Interviewer: A leucine on a helix near the tail of our target, the Rho-related GTP-binding protein Rho6, lies between the first two helices of an 86-residue minibinder. Here are the starting sequences.

Target: MKERRAPQPVVARCKLVLVGDVQCGKTAMLQVLAKDCYPETYVPTVFENYTACLETEEQRVELSLWDTSGSPYYDNVRPLCYSDSDAVLLCFDISRPETVDSALKKWRTEILDYCPSTRVLLIGCKTDLRTDLSTLMELSHQKQAPISYEQGCAIAKQLGAEIYLEGSAFTSEKSIHSIFRTASMLCLNKPSPLPQKSPVRSLSKRLLHLPSRSELISSTFKKEKAKSCSIM

Starting binder: PSQADLDAMELIRLLRNKLRILRKVVAKLGPEPEMIMIVAGTLFEVREIIREAIALYPPGNRFRRQLEEALRQLEEIMRFFERKTQ

What surrounds that leucine?

Designer: It is the target's L207, on a hydrophobic face with V200, L203 and L208. The binder's L11, L14, L15, K18 and I49 cover that face, while its D7 and E52 form salt bridges with the target's R201 and R206. All structures and outcomes here come from computation, with nothing measured by experiment. Each round is compared with the reference, the best design so far.

Interviewer: True or false: K18→Y, in the binder's first helix, changes predicted binding very little.

Designer: False; predicted binding improves. The lysine rests against the target's L207 and hydrogen-bonds to the backbone of P211. Tyrosine does both and also reaches L210, so its ring may cover this greasy patch better in this pose. The binder's I38 and T42 lose their contacts with P211 and L210, but Y18 is carried into the reference.

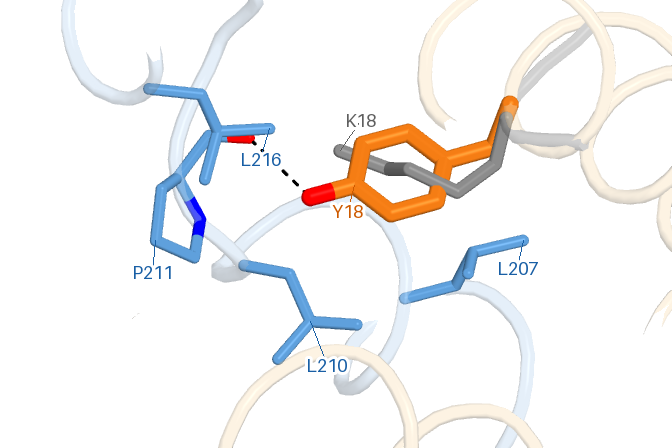
K18→Y near the target's L207, L210 and P211, with the old binder overlaid on the new pose, the old side chain gray, the new one orange and target residues blue. Throughout, dashed lines are the polar contacts of just the one model drawn; the text follows the consensus of the predictions, so the two can differ.

Interviewer: Are I36→Q, E52→F and E75→A together predicted to strengthen or weaken binding?

Designer: Neither; it stays about the same, and so does the reference. Positions 36 and 75 make no lasting contact with the target, before or after. In the second helix, F52 gives up the salt bridge to the target's R206 but lies against R13, L203 and R206. The added packing may offset the lost charge pair.

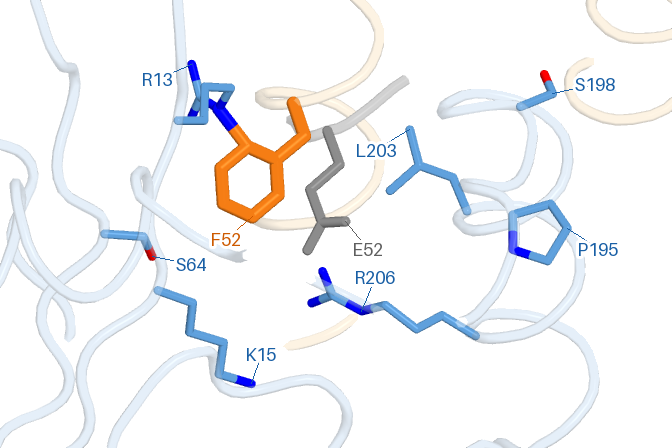
E52→F among the target's R13, L203 and R206.

Interviewer: Is it true that A40→I would leave binding unaffected?

Designer: Yes, essentially unaffected in the prediction. This second-helix alanine only grazes the target's V43, and the larger isoleucine settles against it. That extra contact seems to be worth little, and A40 stays.

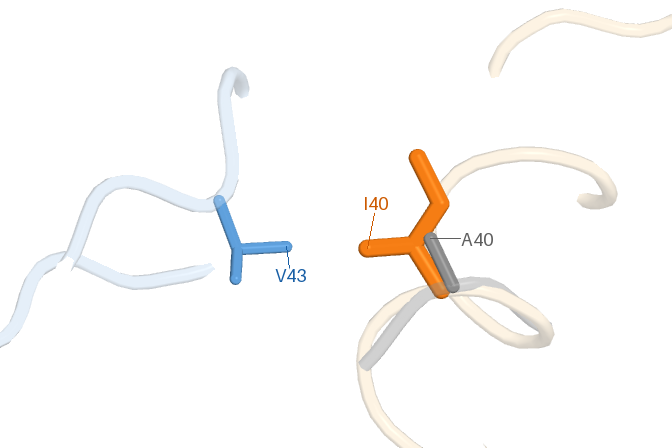
A40→I beside the target's V43, with the old binder overlaid on the new pose.

Interviewer: Should I21→V be avoided?

Designer: Not necessarily; it is predicted to be neutral. Both branched side chains lean on the target's R213 from the first helix, so the extra carbon appears dispensable in this pose. The reference keeps I21.

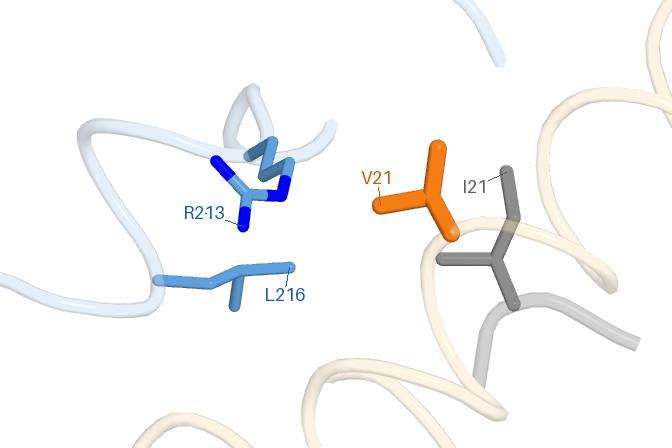
I21→V near the target's R213 and L216.

Interviewer: What would you expect E32→D, F44→L and E82→V to do to binding, if anything?

Designer: Probably nothing, although the modelled pose shifts. In the second helix, F44 lies against the target's N49 and W66, whereas L44 meets P44. The loop residue D32 newly brushes the target's S219, and V82, in the third helix, loses the glutamate's faint contact with Y42 and P44. One set of contacts is traded for another, and none of these replacements is kept.

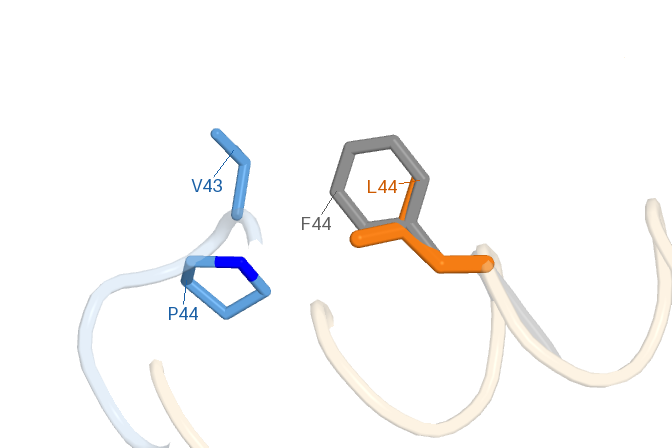
F44→L by the target's V43 and P44, with the old binder overlaid on the new pose.

Interviewer: True or false: M35→Q makes very little difference to predicted binding.

Designer: False; the computed binding improves. This second-helix methionine rests against the target's L216 and S219. Glutamine hydrogen-bonds to the backbone of L216, its own backbone bonds to S219, and the binder's T42 gains contact with L216. An amide plausibly suits a spot with an available backbone group, which methionine can do little to satisfy. Q35 joins Y18 in the reference.

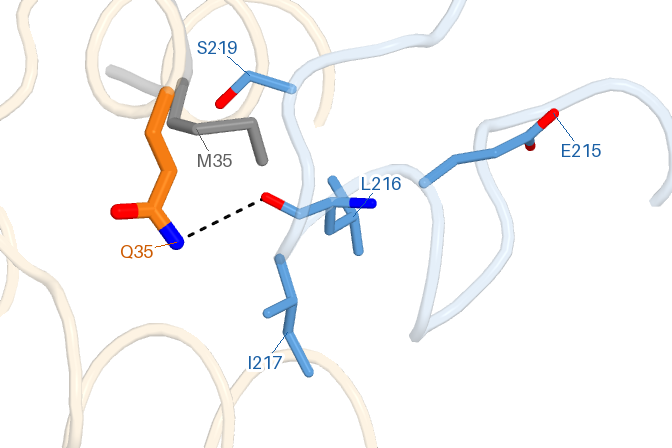
M35→Q beside the target's L216 and S219.

Interviewer: Are D7→V, A55→E and F81→I predicted to strengthen or weaken binding?

Designer: Predicted to weaken it, so they are dropped. In the first helix, V7 still touches the target's V200 and R201 but cannot form the aspartate's salt bridge with R201. The pose shifts, and the binder's M37 leaves the target's Y73, Y74 and V77. The lost bridge is one suspect. Positions 55 and 81 have no lasting target contact either way, but could matter through the binder's fold.

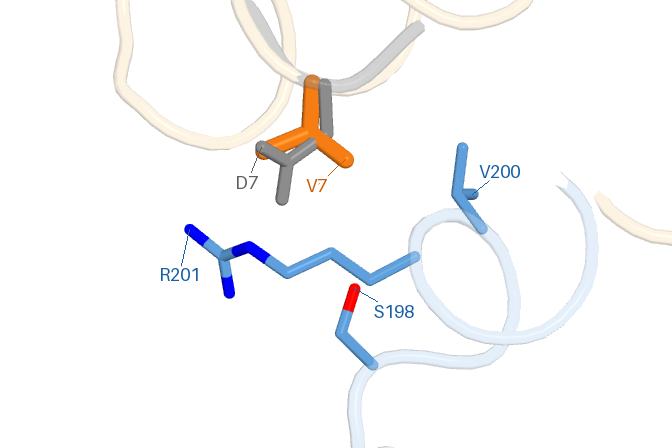
D7→V near the target's V200 and R201, with the old binder overlaid on the new pose.

Interviewer: Is it true that G41→M, F44→M and N61→H would leave binding unaffected?

Designer: Yes, the prediction is essentially unchanged, and the reference stands. In the second helix, G41 scarcely reaches the target's F47 and L80, while M41 extends to W66, L80 and C81. M44 retains W66 but exchanges F47 for N49, and the binder's M37 moves from Y73 to F47. Loop position 61 stays clear of the target. Hydrophobic contacts are rearranged with no evident net benefit.

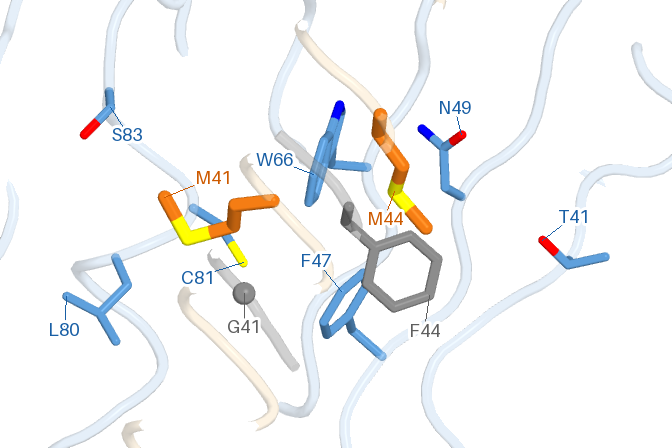
F44→M and G41→M among the target's F47, N49, W66, L80 and C81.

Interviewer: Should the combination of D7→V, I38→W and T42→V be avoided?

Designer: Yes, predicted binding drops, and it is set aside. Valine again removes the bridge to the target's R201. In the second helix, W38 meets P211 and E215 where isoleucine met S219, and V42 adds P211 to the threonine's contact with L216. The binder's K28 also ends up near the target's R213, bringing positive charges together. That repulsion, the bulky tryptophan and the missing bridge could each contribute.

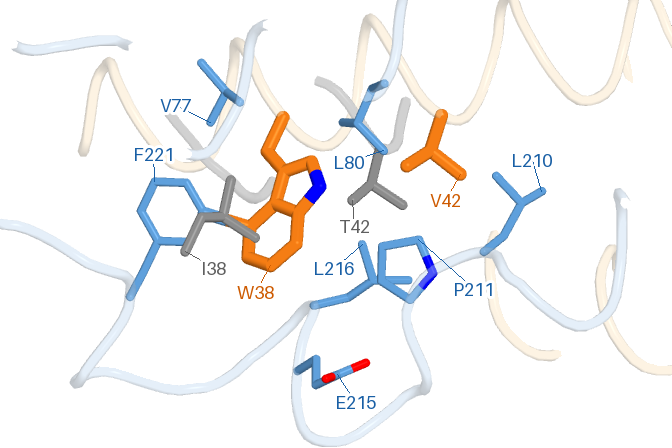
I38→W and T42→V near the target's P211, E215 and L216.

Interviewer: What do you expect from E75→R?

Designer: Probably no change in binding. This third-helix glutamate has no lasting target contact, and arginine forms a salt bridge with the target's E40. The prediction does not reward it, perhaps because an exposed charge pair gains little over contact with water. E75 stays.

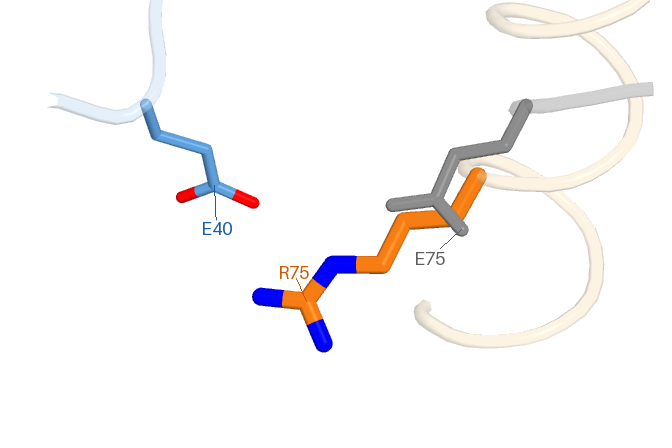
E75→R beside the target's E40.

Interviewer: True or false: D7→S, A8→L and E34→D change predicted binding very little.

Designer: False; predicted binding deteriorates, and the reference is retained. S7 keeps the target's V200 but loses R201 entirely. L8 sits more fully on V200 than alanine does, and position 34 just skims N76 and S219 with either acid. The binder's L14 also loses the target's S204. Every round that removes D7 has fared worse, which suggests its salt bridge matters, though other replacements always accompany the loss.

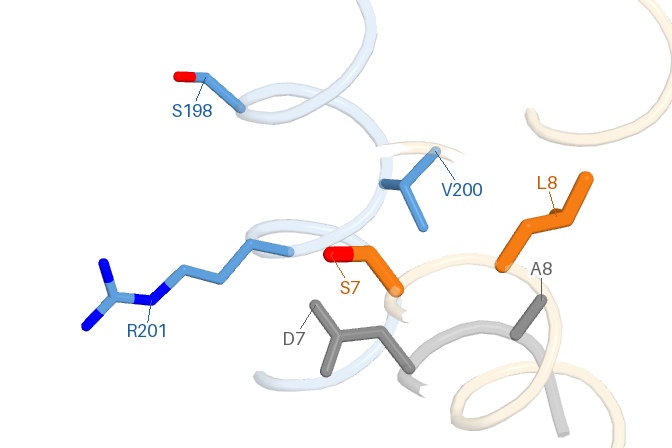
D7→S and A8→L near the target's V200 and R201.

Interviewer: Is L15→I predicted to strengthen or weaken binding?

Designer: Neither; predicted binding stays about level. Isoleucine branches closer to the backbone and only brushes the target's L207, which this first-helix leucine contacts fully. Neighboring binder residues also cover L207, which may explain the tolerance. L15 remains.

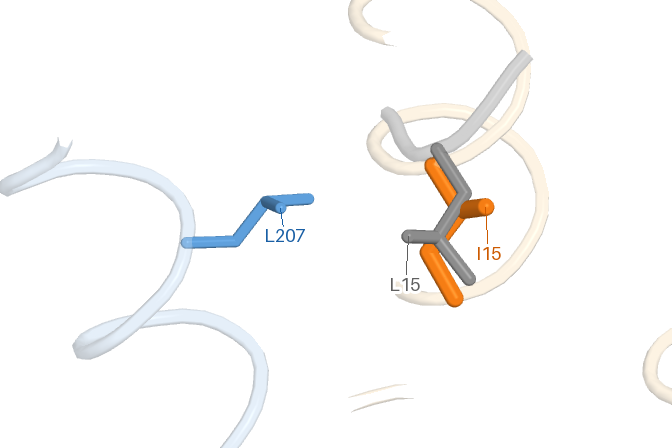
L15→I beside the target's L207.

Interviewer: Is it true that G41→M alone would leave binding unaffected?

Designer: Yes, essentially unaffected as modelled, so it is not adopted here. Where glycine hardly makes contact, methionine reaches the target's F47, W66, L80 and C81. The binder's E34 gains V77, and its M37 again swaps Y73 for F47. The contacts don't explain why so much added packing brings no gain.

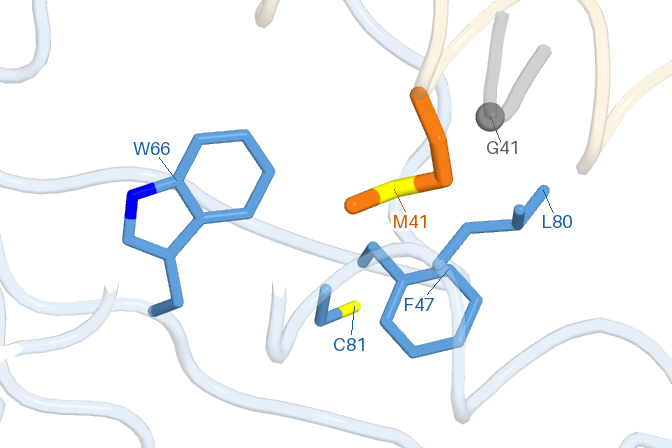
G41→M among the target's F47, W66, L80 and C81.

Interviewer: Should L14→I, Y18→K and G41→M together be avoided?

Designer: No, they boost predicted binding greatly and become the reference. The pose shifts. Position 14 moves from the target's S204 and L208 to D84, L207 and L208. The restored K18 still lies against L207 and, in place of tyrosine's bond to P211, hydrogen-bonds to S83 and the backbones of L207 and L210, despite the like charge of the target's K15 nearby. M41 has no lasting target contact.

The binder's R13 gains a salt bridge with the target's D84, and its N17 a hydrogen bond to the same residue. Meanwhile, the binder's I21 leaves R213, and its V25 and Q35 leave L216. The new polar network plausibly outweighs those losses, but no single replacement can take the credit. Since tyrosine beats lysine in the earlier pose, the preference at position 18 seems to depend on its setting.

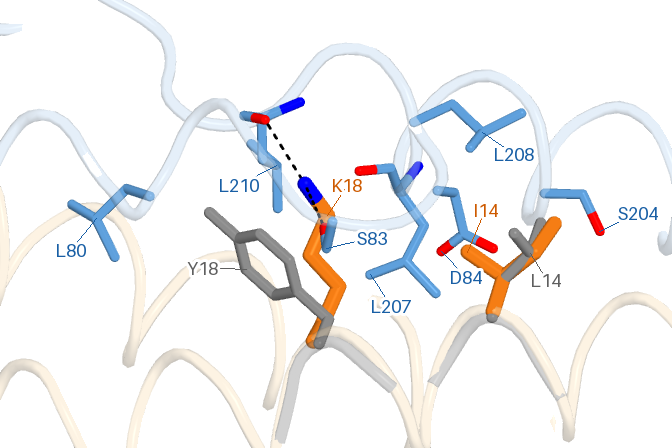
Y18→K and L14→I near the target's S83, D84, L207 and L210, with the old binder overlaid on the new pose.

Interviewer: What would you expect I14→L, N17→R and Q35→P to do?

Designer: Probably weaken binding severely, so the reference holds. L14 trades the target's L207 for S204. R17 turns the asparagine's hydrogen bond with D84 into a salt bridge. P35 touches the target's Y73 and V77 but loses glutamine's bond to the Y73 backbone, and proline may also strain the helix. The binder's K18 gains packing on S83 and its V25 on V77, but K18 loses its bond to the L207 backbone, V46 leaves L207 and L56 leaves V200. A looser hold on that helix may be responsible, though the replacements cannot be separated.

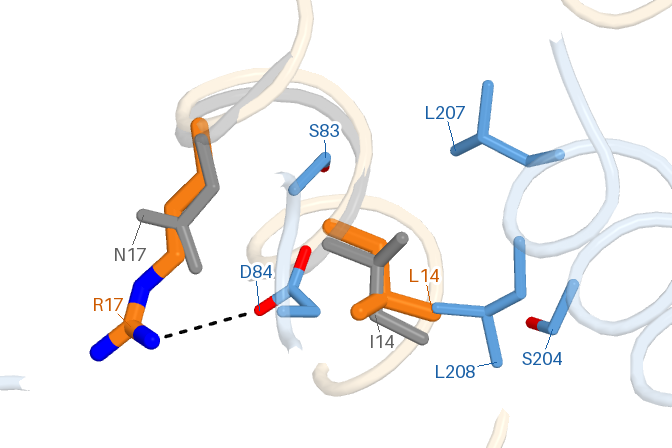
I14→L and N17→R near the target's D84, S204 and L207.

Interviewer: Which design comes out best overall?

Designer: The one carrying L14→I, M35→Q and G41→M, with the original lysine back at position 18. It is predicted to bind far better than the start, and its interface is modelled with confidence.

Final binder: PSQADLDAMELIRILRNKLRILRKVVAKLGPEPEQIMIVAMTLFEVREIIREAIALYPPGNRFRRQLEEALRQLEEIMRFFERKTQ

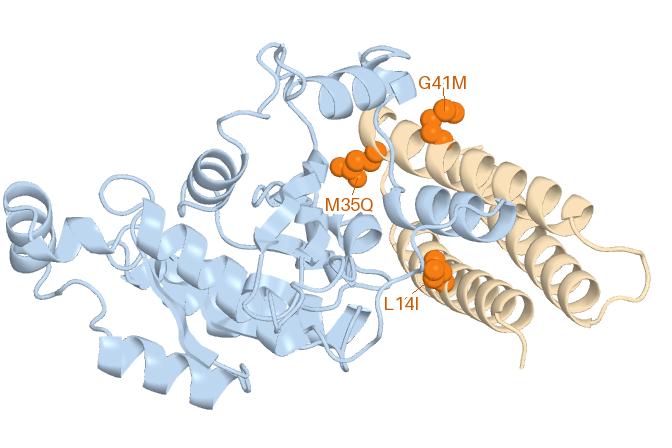
The whole final complex, with the target pale blue, the binder pale orange and side chains that differ from the start as orange spheres.

Interviewer: So what does this target want from a binder?

Designer: The predictions favor aliphatic side chains at binder positions 11, 14, 15, 46, 49 and 56, covering the target's helical face around V200, L203, L207 and L208. Acids flank them: D7 for the target's R201 and, apparently more replaceable, E52 for R206.

In the best pose, the binder's R13 and N17 engage the target's D84, while K18 donates hydrogen bonds to S83 and nearby backbone. The binder's hydrophobic I21, L22 and V25 cover L80, its K24 and K28 pair with D113, and its Q35 offers an amide to the Y73 backbone.

The predictions argue against removing the acid at position 7, putting proline at 35 or loosening the hold on L207, although each warning comes from combined replacements. Simply adding bulk at 40 or 41, or a salt bridge from 75, brings no predicted gain.